Reshaping a minibinder against a Rouxiella DUF5405 family protein

A lone tyrosine near the end of a helix marks one edge of a largely helical site on our target, a DUF5405 family protein from Rouxiella. An 81-residue minibinder lays two helices across this surface. All structures and outcomes here come from computation, and no affinity has been measured.

Target: MPKSAQDEIKYAFKDCQKIAITDAYFVVLNKGSFVLAQKVINKEDGREYLSTYAVYQNLVSLLNDFVHRSVSELIYNKQKTTAKDLTAALSRLGGLCESVMDKLNKEVAQ

Starting binder: MRRRRRRMSSRERFLRRNVRIAREEIRQLFSDLERIVEEILERHGLDDDISDEEVKEEILEALEDFQRRMERVAERLARRQ

Computed backbone of the complex, before any changes:
């Protein structure tokens, strides 16, 4: 029985299928919804849990927002982003999205 | 007003079938985005830092166009065939 909000978050997606986009972001299949979740590390005890970023009706909408977030973070949050960094990131993001779609098809089909 | 609470389970089976079809369209959209971004970078003549605000704004505009095209794919998949 969860006793804290942190414990409840830890168990929120326990029984849901999860597809990793990266080591930090996941697609969670929750009752017909697609949840974009971010892995969060509690600074005090080092525990990892998934925090909901947003909920979507379909995978394509989820991937769309993930890409937008990733590119925006790249061009505004890094000290230095080169043209090569950006083009490599776009190619990598395309591959990540394709991988997620492949994994989803495998999981739904069995 | 009630659209937000539509039945997700019925759509899950439908989306499974159509995800494969949309995969090729999404791959093409990424290819287009990559090409457009490369053209933007080439027009501004730099392999270096993307620190110019005008360049960043052009890249974000291309990303917004990509986003709109992805939304149209998502809408088509949500529609009944």
């Amino acid at each position: 029985m969860p006793k804290s909000a942190q414990d409840e978050i830890k168990y929120a997606f326990k029984d849901c299928q999860k597809i990793a986009i990266t080591d930090a972001y996941f697609v969670v299949l929750n009752k017909g919804s697609f949840v974009l979740a971010q892995k969060v590390i509690n600074k005090e005890d080092g525990r990892e849990y998934l925090s909901t970023y947003a909920v979507y009706q379909n995978l394509v909408s989820l991937l769309n927002d993930f890409v937008h977030r990733s590119v925006s973070e790249l061009i505004y949050n890094k000290q230095k982003t080169t043209a090569k960094d950006l083009t490599a990131a776009l190619s990598r993001l395309g591959g990540l999205c394709e991988s997620v779609m492949d994994k989803l098809n495998k999981e739904v089909a069995q | 007003m009630r659209r937000r609470r539509r039945r997700m389970s019925s759509r899950e089976r439908f989306l499974r079938r159509n995800v494969r079809i949309a995969r090729e369209e999404i791959r093409q959209l990424f290819s287009d985005l990559e090409r457009i971004v490369e053209e933007i970078l080439e027009r501004h003549g730099l392999d270096d830092d993307i620190s110019d605000e005008e360049v960043k704004e052009e890249i974000l505009e291309a990303l917004e166009d990509f986003q709109r095209r992805m939304e149209r794919v998502a809408e088509r998949l949500a529609r009944r065939q």

Every change is in the binder, and the residues it contacts belong to the target. Each mutant is built on and compared with the working design, the best so far.

1. Consider D47T, D48G, E64N and L77I, which together are predicted to improve binding. On the second helix, Asn64 forms a hydrogen bond to the target's His68 that glutamate lacked, and Ile77 settles against Asn58 and Val60, where leucine only grazed Val60. In the connecting loop, Gly48 keeps the backbone hydrogen bond to Ala83, and Thr47 stays peripheral. The new contacts may explain the gain, though no change is tested alone. This becomes the working design.

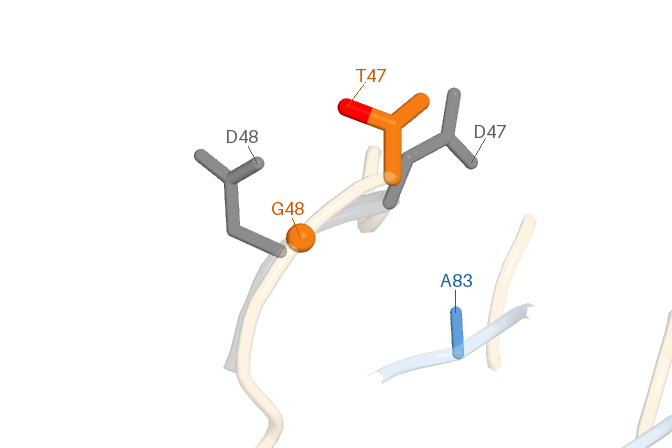
D48G and D47T beside target Ala83, with old side chains gray, new ones orange and target residues blue. These views use one predicted model apiece and draw its polar contacts as dashes; the text counts only contacts that most of the models share.

2. Adding R27M, G48A, E53F and A78P should make binding no different. On the first helix, Met27 trades arginine's salt bridge with Glu98 for packing against Gly94 and Glu98. Ala48 loses the backbone bond to Ala83, and Phe53 and Pro78 find no lasting partner. The working design stays.

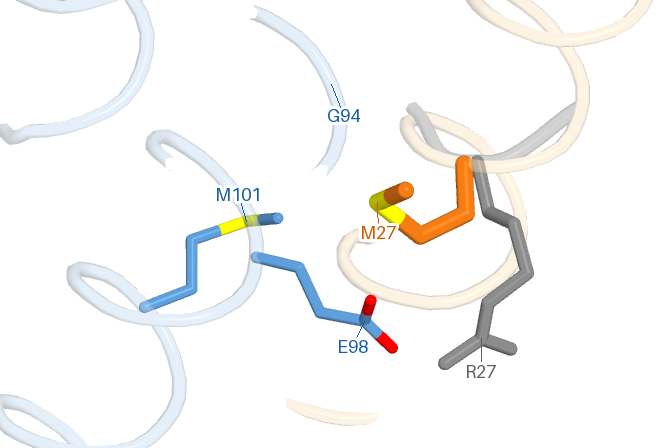
R27M near target Gly94, Glu98 and Met101.

3. With R20L, Q67H and A74W, the binder is expected to bind about as before. His67 keeps glutamine's contacts and adds hydrogen bonds to the target's Asn64 and Asp65, while Leu20 only brushes Asn105. Trp74 lies against Asn58 and Val60, but binder Met70 and Val73 lose Val60, so gains and losses may cancel. Nothing is kept.

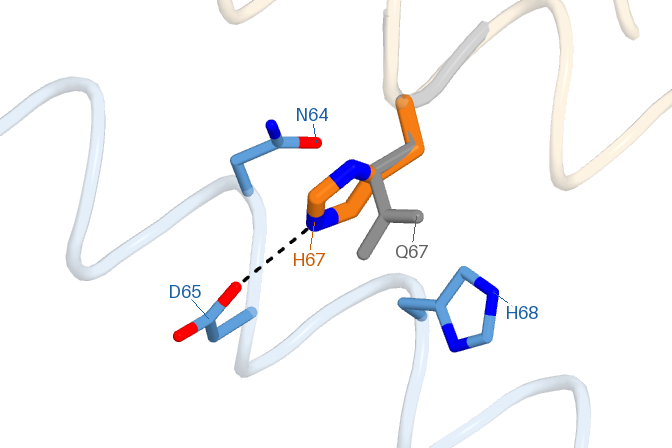
Q67H with target Asn64, Asp65 and His68.

4. The binder is changed by E12Y, R16I and R20M, and the predicted result is stronger binding. Glu12 only skimmed Val108, whereas Tyr12 rests on Leu29, Gly32, Ser33 and Phe34 and hydrogen-bonds to the backbone of that strand-and-loop patch. Ile16 keeps arginine's contact with Val108 and adds Phe34 and Leu104. Met20 packs against Met101 and Asn105, where arginine hardly reached. Uncharged side chains probably suit this largely nonpolar surface better. All three enter the working design.

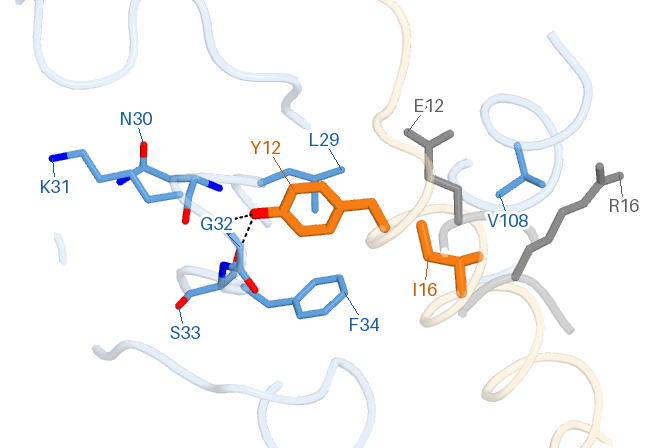
E12Y and R16I by target Leu29 through Phe34 and Val108, with the old binder laid onto the new pose.

5. The computed verdict on R23V, F66R and A74Y is greatly reduced binding. Val23 touches Met101 but gives up arginine's salt bridges to Glu98 and Asp102. Arg66 abandons the phenylalanine's nonpolar contact with Val67. Tyr74 sits much as the tolerated tryptophan did, so the other two changes are likelier causes. The mutant is dropped.

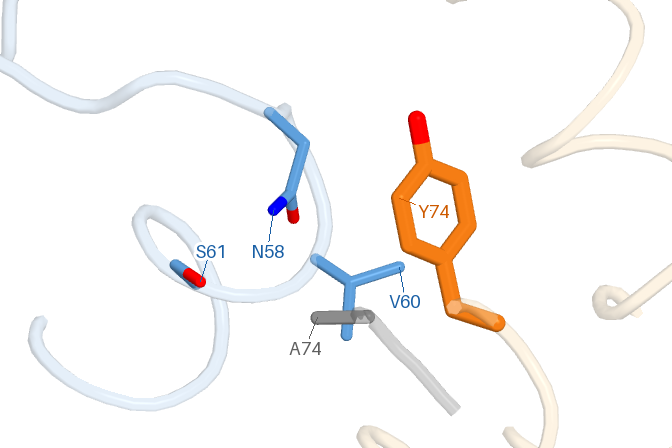
A74Y near target Asn58, Val60 and Ser61.

6. Consider E38D, G48Q and A78Y, which leave predicted binding about the same. Gln48 loses the backbone bond to Ala83, Tyr78 gains contact with Gln57, and Asp38 stays at the fringe of Thr87. The working design stands.

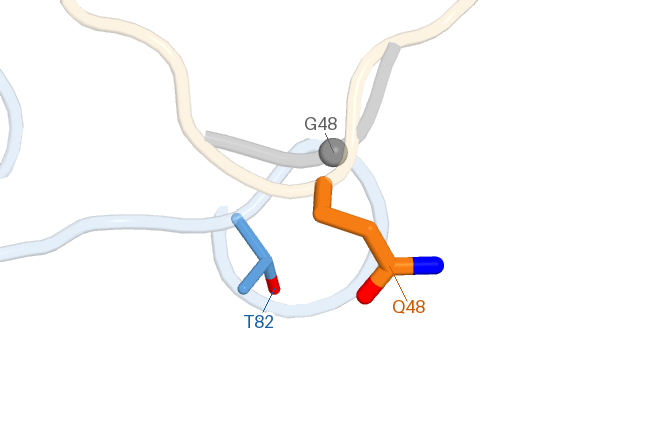
G48Q beside target Thr82.

7. Adding M20K, E57G and M70H should make binding much weaker. Lys20 loses methionine's packing on Met101 and Asn105, and His70 keeps Val60 but loses the target's Asn64. Position 57 hardly touches Tyr76 either way, though glycine could loosen the helix. The pose shifts, making the cause hard to assign, and the changes are discarded.

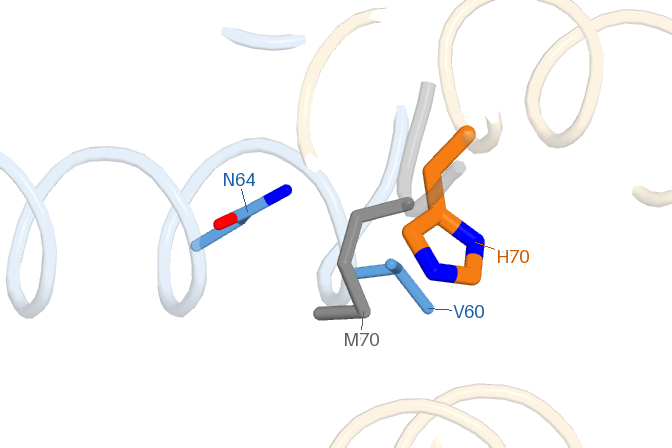
M70H with target Val60 and Asn64, the old binder laid onto the new pose.

8. With M8R, I26M and E38S, the binder is modelled to bind much as before. In the N-terminal loop, Arg8 leaves Glu107 and Val108 for Lys31. Met26 keeps Met101 and also reaches Val60, while Ser38 remains marginal. None is carried forward.

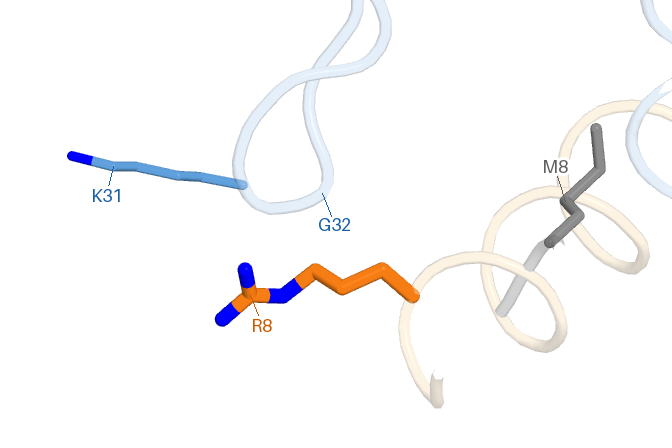
M8R near target Lys31 and Gly32, the old binder laid onto the new pose.

9. The binder is changed by R7Q, Y12W and R27H, with no net effect predicted. Trp12 covers the same patch as tyrosine without its hydrogen bonds, suggesting that those bonds are dispensable. His27 replaces the Glu98 salt bridge with a hydrogen bond and packing, and Gln7 loses a faint touch on Gln110. The working design remains.

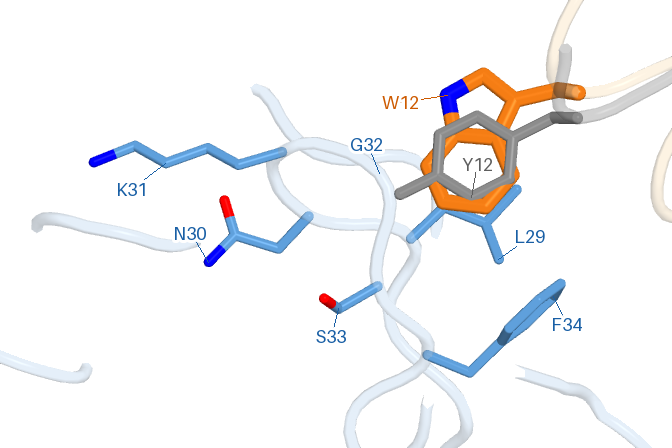
Y12W against target Leu29 through Phe34.

10. The predicted verdict on Y12S, M70H and E71L is reduced binding. Small Ser12 loses tyrosine's whole patch and only grazes Val108. His70 retains methionine's partners, and Leu71 makes no stable contact. The lost ring is a plausible cause, but both mutants carrying M70H shift the pose, so histidine is suspect too. This mutant is set aside.

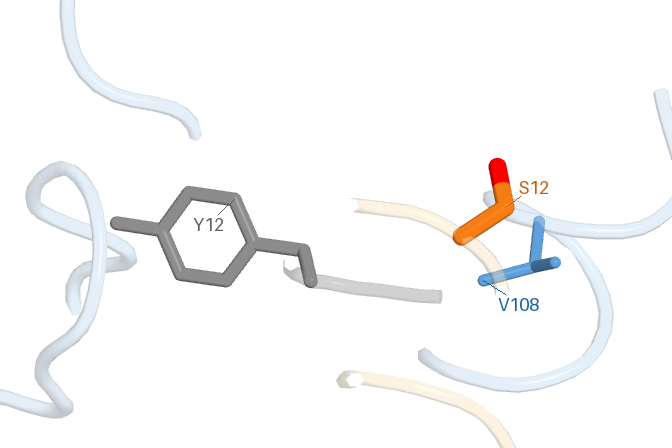
Y12S and target Val108, the old binder laid onto the new pose.

11. Consider R13Q, R27L, E71D and A78D, which are expected to leave binding alone. Gln13 still rests on Val108, and Leu27 swaps the salt bridge for packing on Glu98 and Met101. Asp71 and Asp78 add hydrogen bonds to the target's Asn64 and Asn58, perhaps little better than bonds to water. None is adopted.

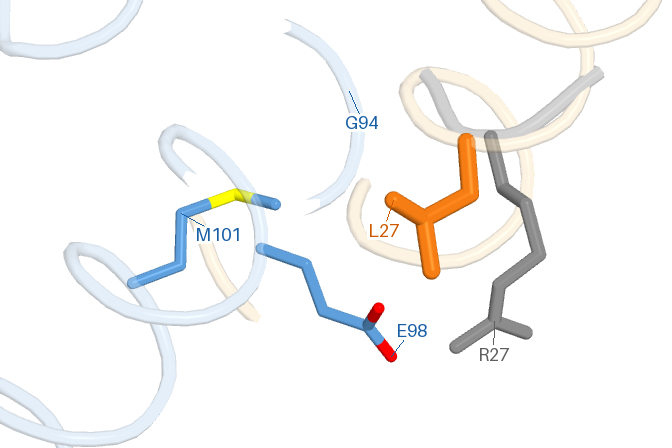
R27L near target Gly94, Glu98 and Met101.

12. Adding L33V, L46M and E53F should make little difference to binding. Shorter Val33 no longer reaches Leu90, Met46 skims Ala83 as leucine did, and Phe53 loses a faint contact with Tyr76. Binder Glu34 and Val37 still cover Leu90, which may cushion the loss. The working design is unchanged.

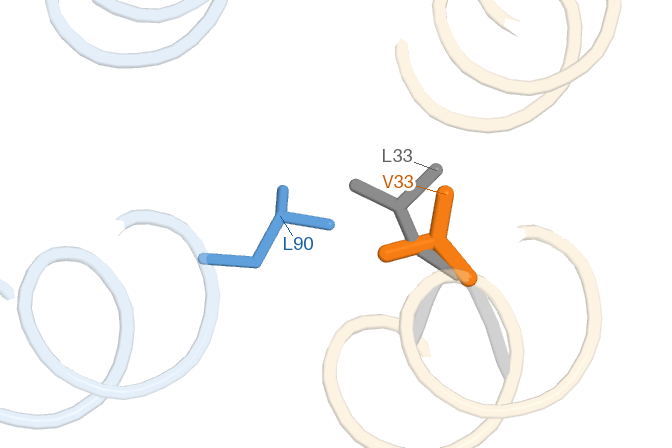
L33V and target Leu90.

13. With M8L, Y12Q and Q67S, predicted binding stays about level. Gln12 replaces tyrosine's broad contact with a hydrogen bond to the Lys31 backbone. Leu8 keeps Glu107 and Val108 and adds Gln17, possibly compensating. Ser67 hydrogen-bonds to the target's Asn64 but loses glutamine's packing there and on His68. The changes are not retained.

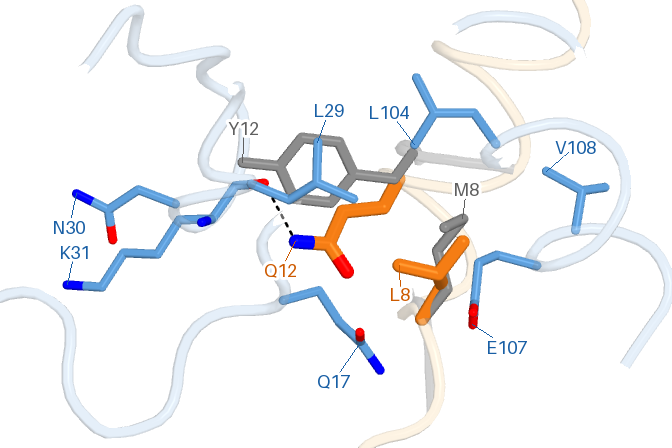
Y12Q and M8L among target Gln17, Leu29, Asn30, Lys31, Leu104, Glu107 and Val108.

14. The binder is changed by K56R, L63V and F66M, and binding is predicted to suffer. Arg56 preserves lysine's contacts with Ile75 and Tyr76, and Val63 still meets His68 and Val71. Met66 only brushes Val67, where phenylalanine packed, so thinner nonpolar packing may be responsible. The working design stays.

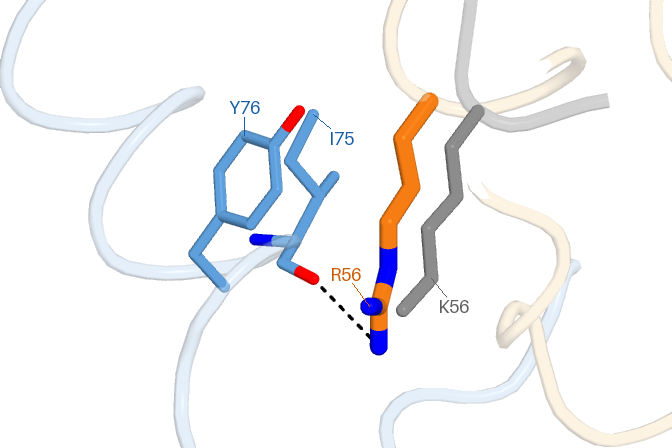
K56R with target Ile75 and Tyr76.

15. The computed verdict on R5L, R17K and R27F is essentially unchanged binding. Leu5 loses a salt bridge to Glu107, Lys17 lets go of Val108, and Phe27 lies against Glu98 without arginine's charge pairing. These arginines seem replaceable, but the mutant is not kept.

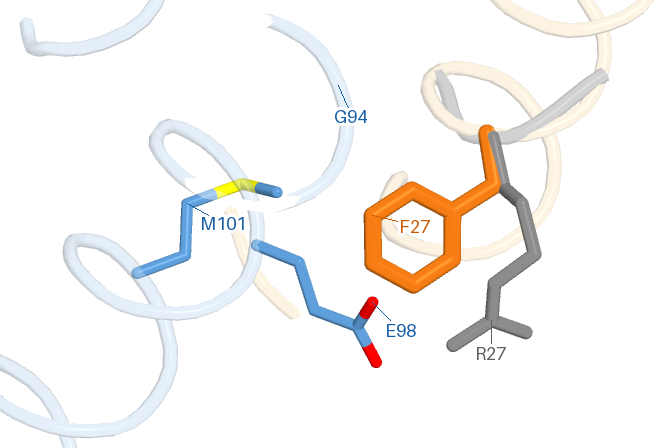
R27F near target Gly94, Glu98 and Met101.

16. Consider E34P, G48M and L63M, which have little effect on predicted binding. Pro34 keeps Leu90 and Ser91, although proline usually strains a helix, and Met63 keeps His68 and Val71. Met48 loses the Ala83 backbone bond. Binder Phe66 also slips off Val67, so that contact alone may not be decisive. The working design holds.

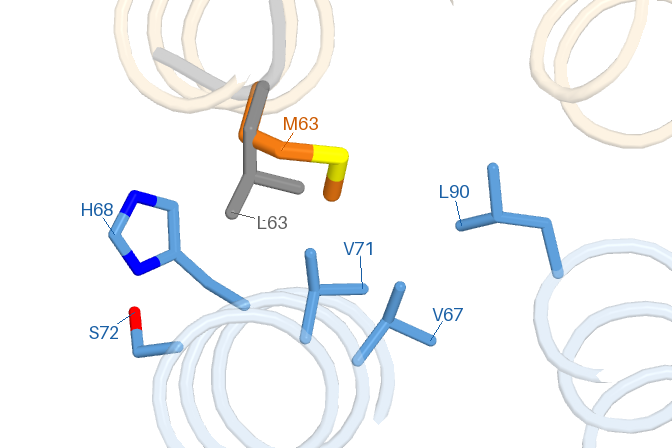
L63M among target Val67, His68, Val71, Ser72 and Leu90.

17. Adding R6N, R7G and Y12Q should make binding weaker. Asn6 gains a hydrogen bond to the Glu107 backbone, and Gly7 loses a glancing contact with Gln110. Gln12 touches Gly32 and bonds to the Ser33 backbone but leaves Leu29 and Phe34. Since Y12Q was tolerated in mutant 13, its cost may depend on the accompanying changes. This mutant is not adopted.

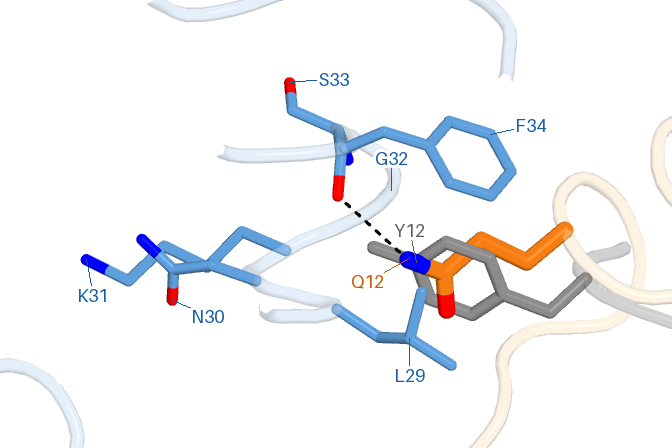
Y12Q by target Leu29 through Phe34.

The best design overall is mutant 4, which carries D47T, D48G, E64N, L77I, E12Y, R16I and R20M. It is predicted to bind far better than the starting binder, with a confidently modelled interface.

Final binder: MRRRRRRMSSRYRFLIRNVMIAREEIRQLFSDLERIVEEILERHGLTGDISDEEVKEEILEALNDFQRRMERVAERIARRQ

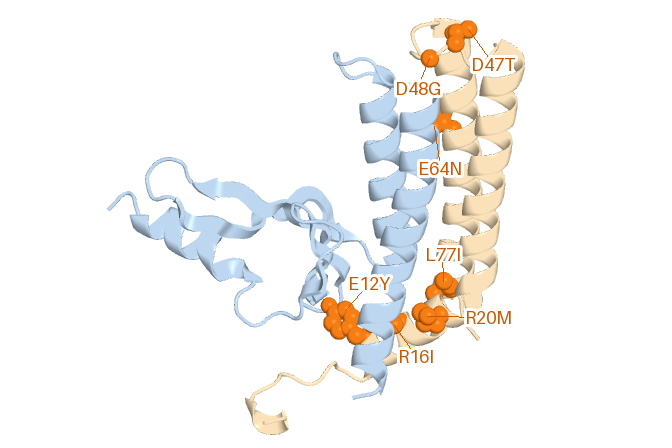
The final complex, with the target pale blue, the binder pale orange and side chains that differ from the start as orange spheres.

The predictions favor a first helix that covers the target's Leu29, Phe34, Met101, Leu104 and Val108, using an aromatic ring at binder position 12 and nonpolar side chains at 16 and 20. They also favor keeping Arg23 opposite the acidic Glu98 and Asp102, Phe66 near Val67, and Met70 on Val60. Binder Asn64 offers a polar partner for His68. Binder Phe30, Val37 and Ile50 supply further nonpolar contacts but are never varied. Positions 27, 38, 48 and 78 accept diverse side chains, and extra hydrogen bonds do not reliably help.

The changes to avoid are serine at 12, lysine at 20, histidine at 70, and giving up Arg23 or Phe66. Each appears only in combination with others, so these cautions remain inferences.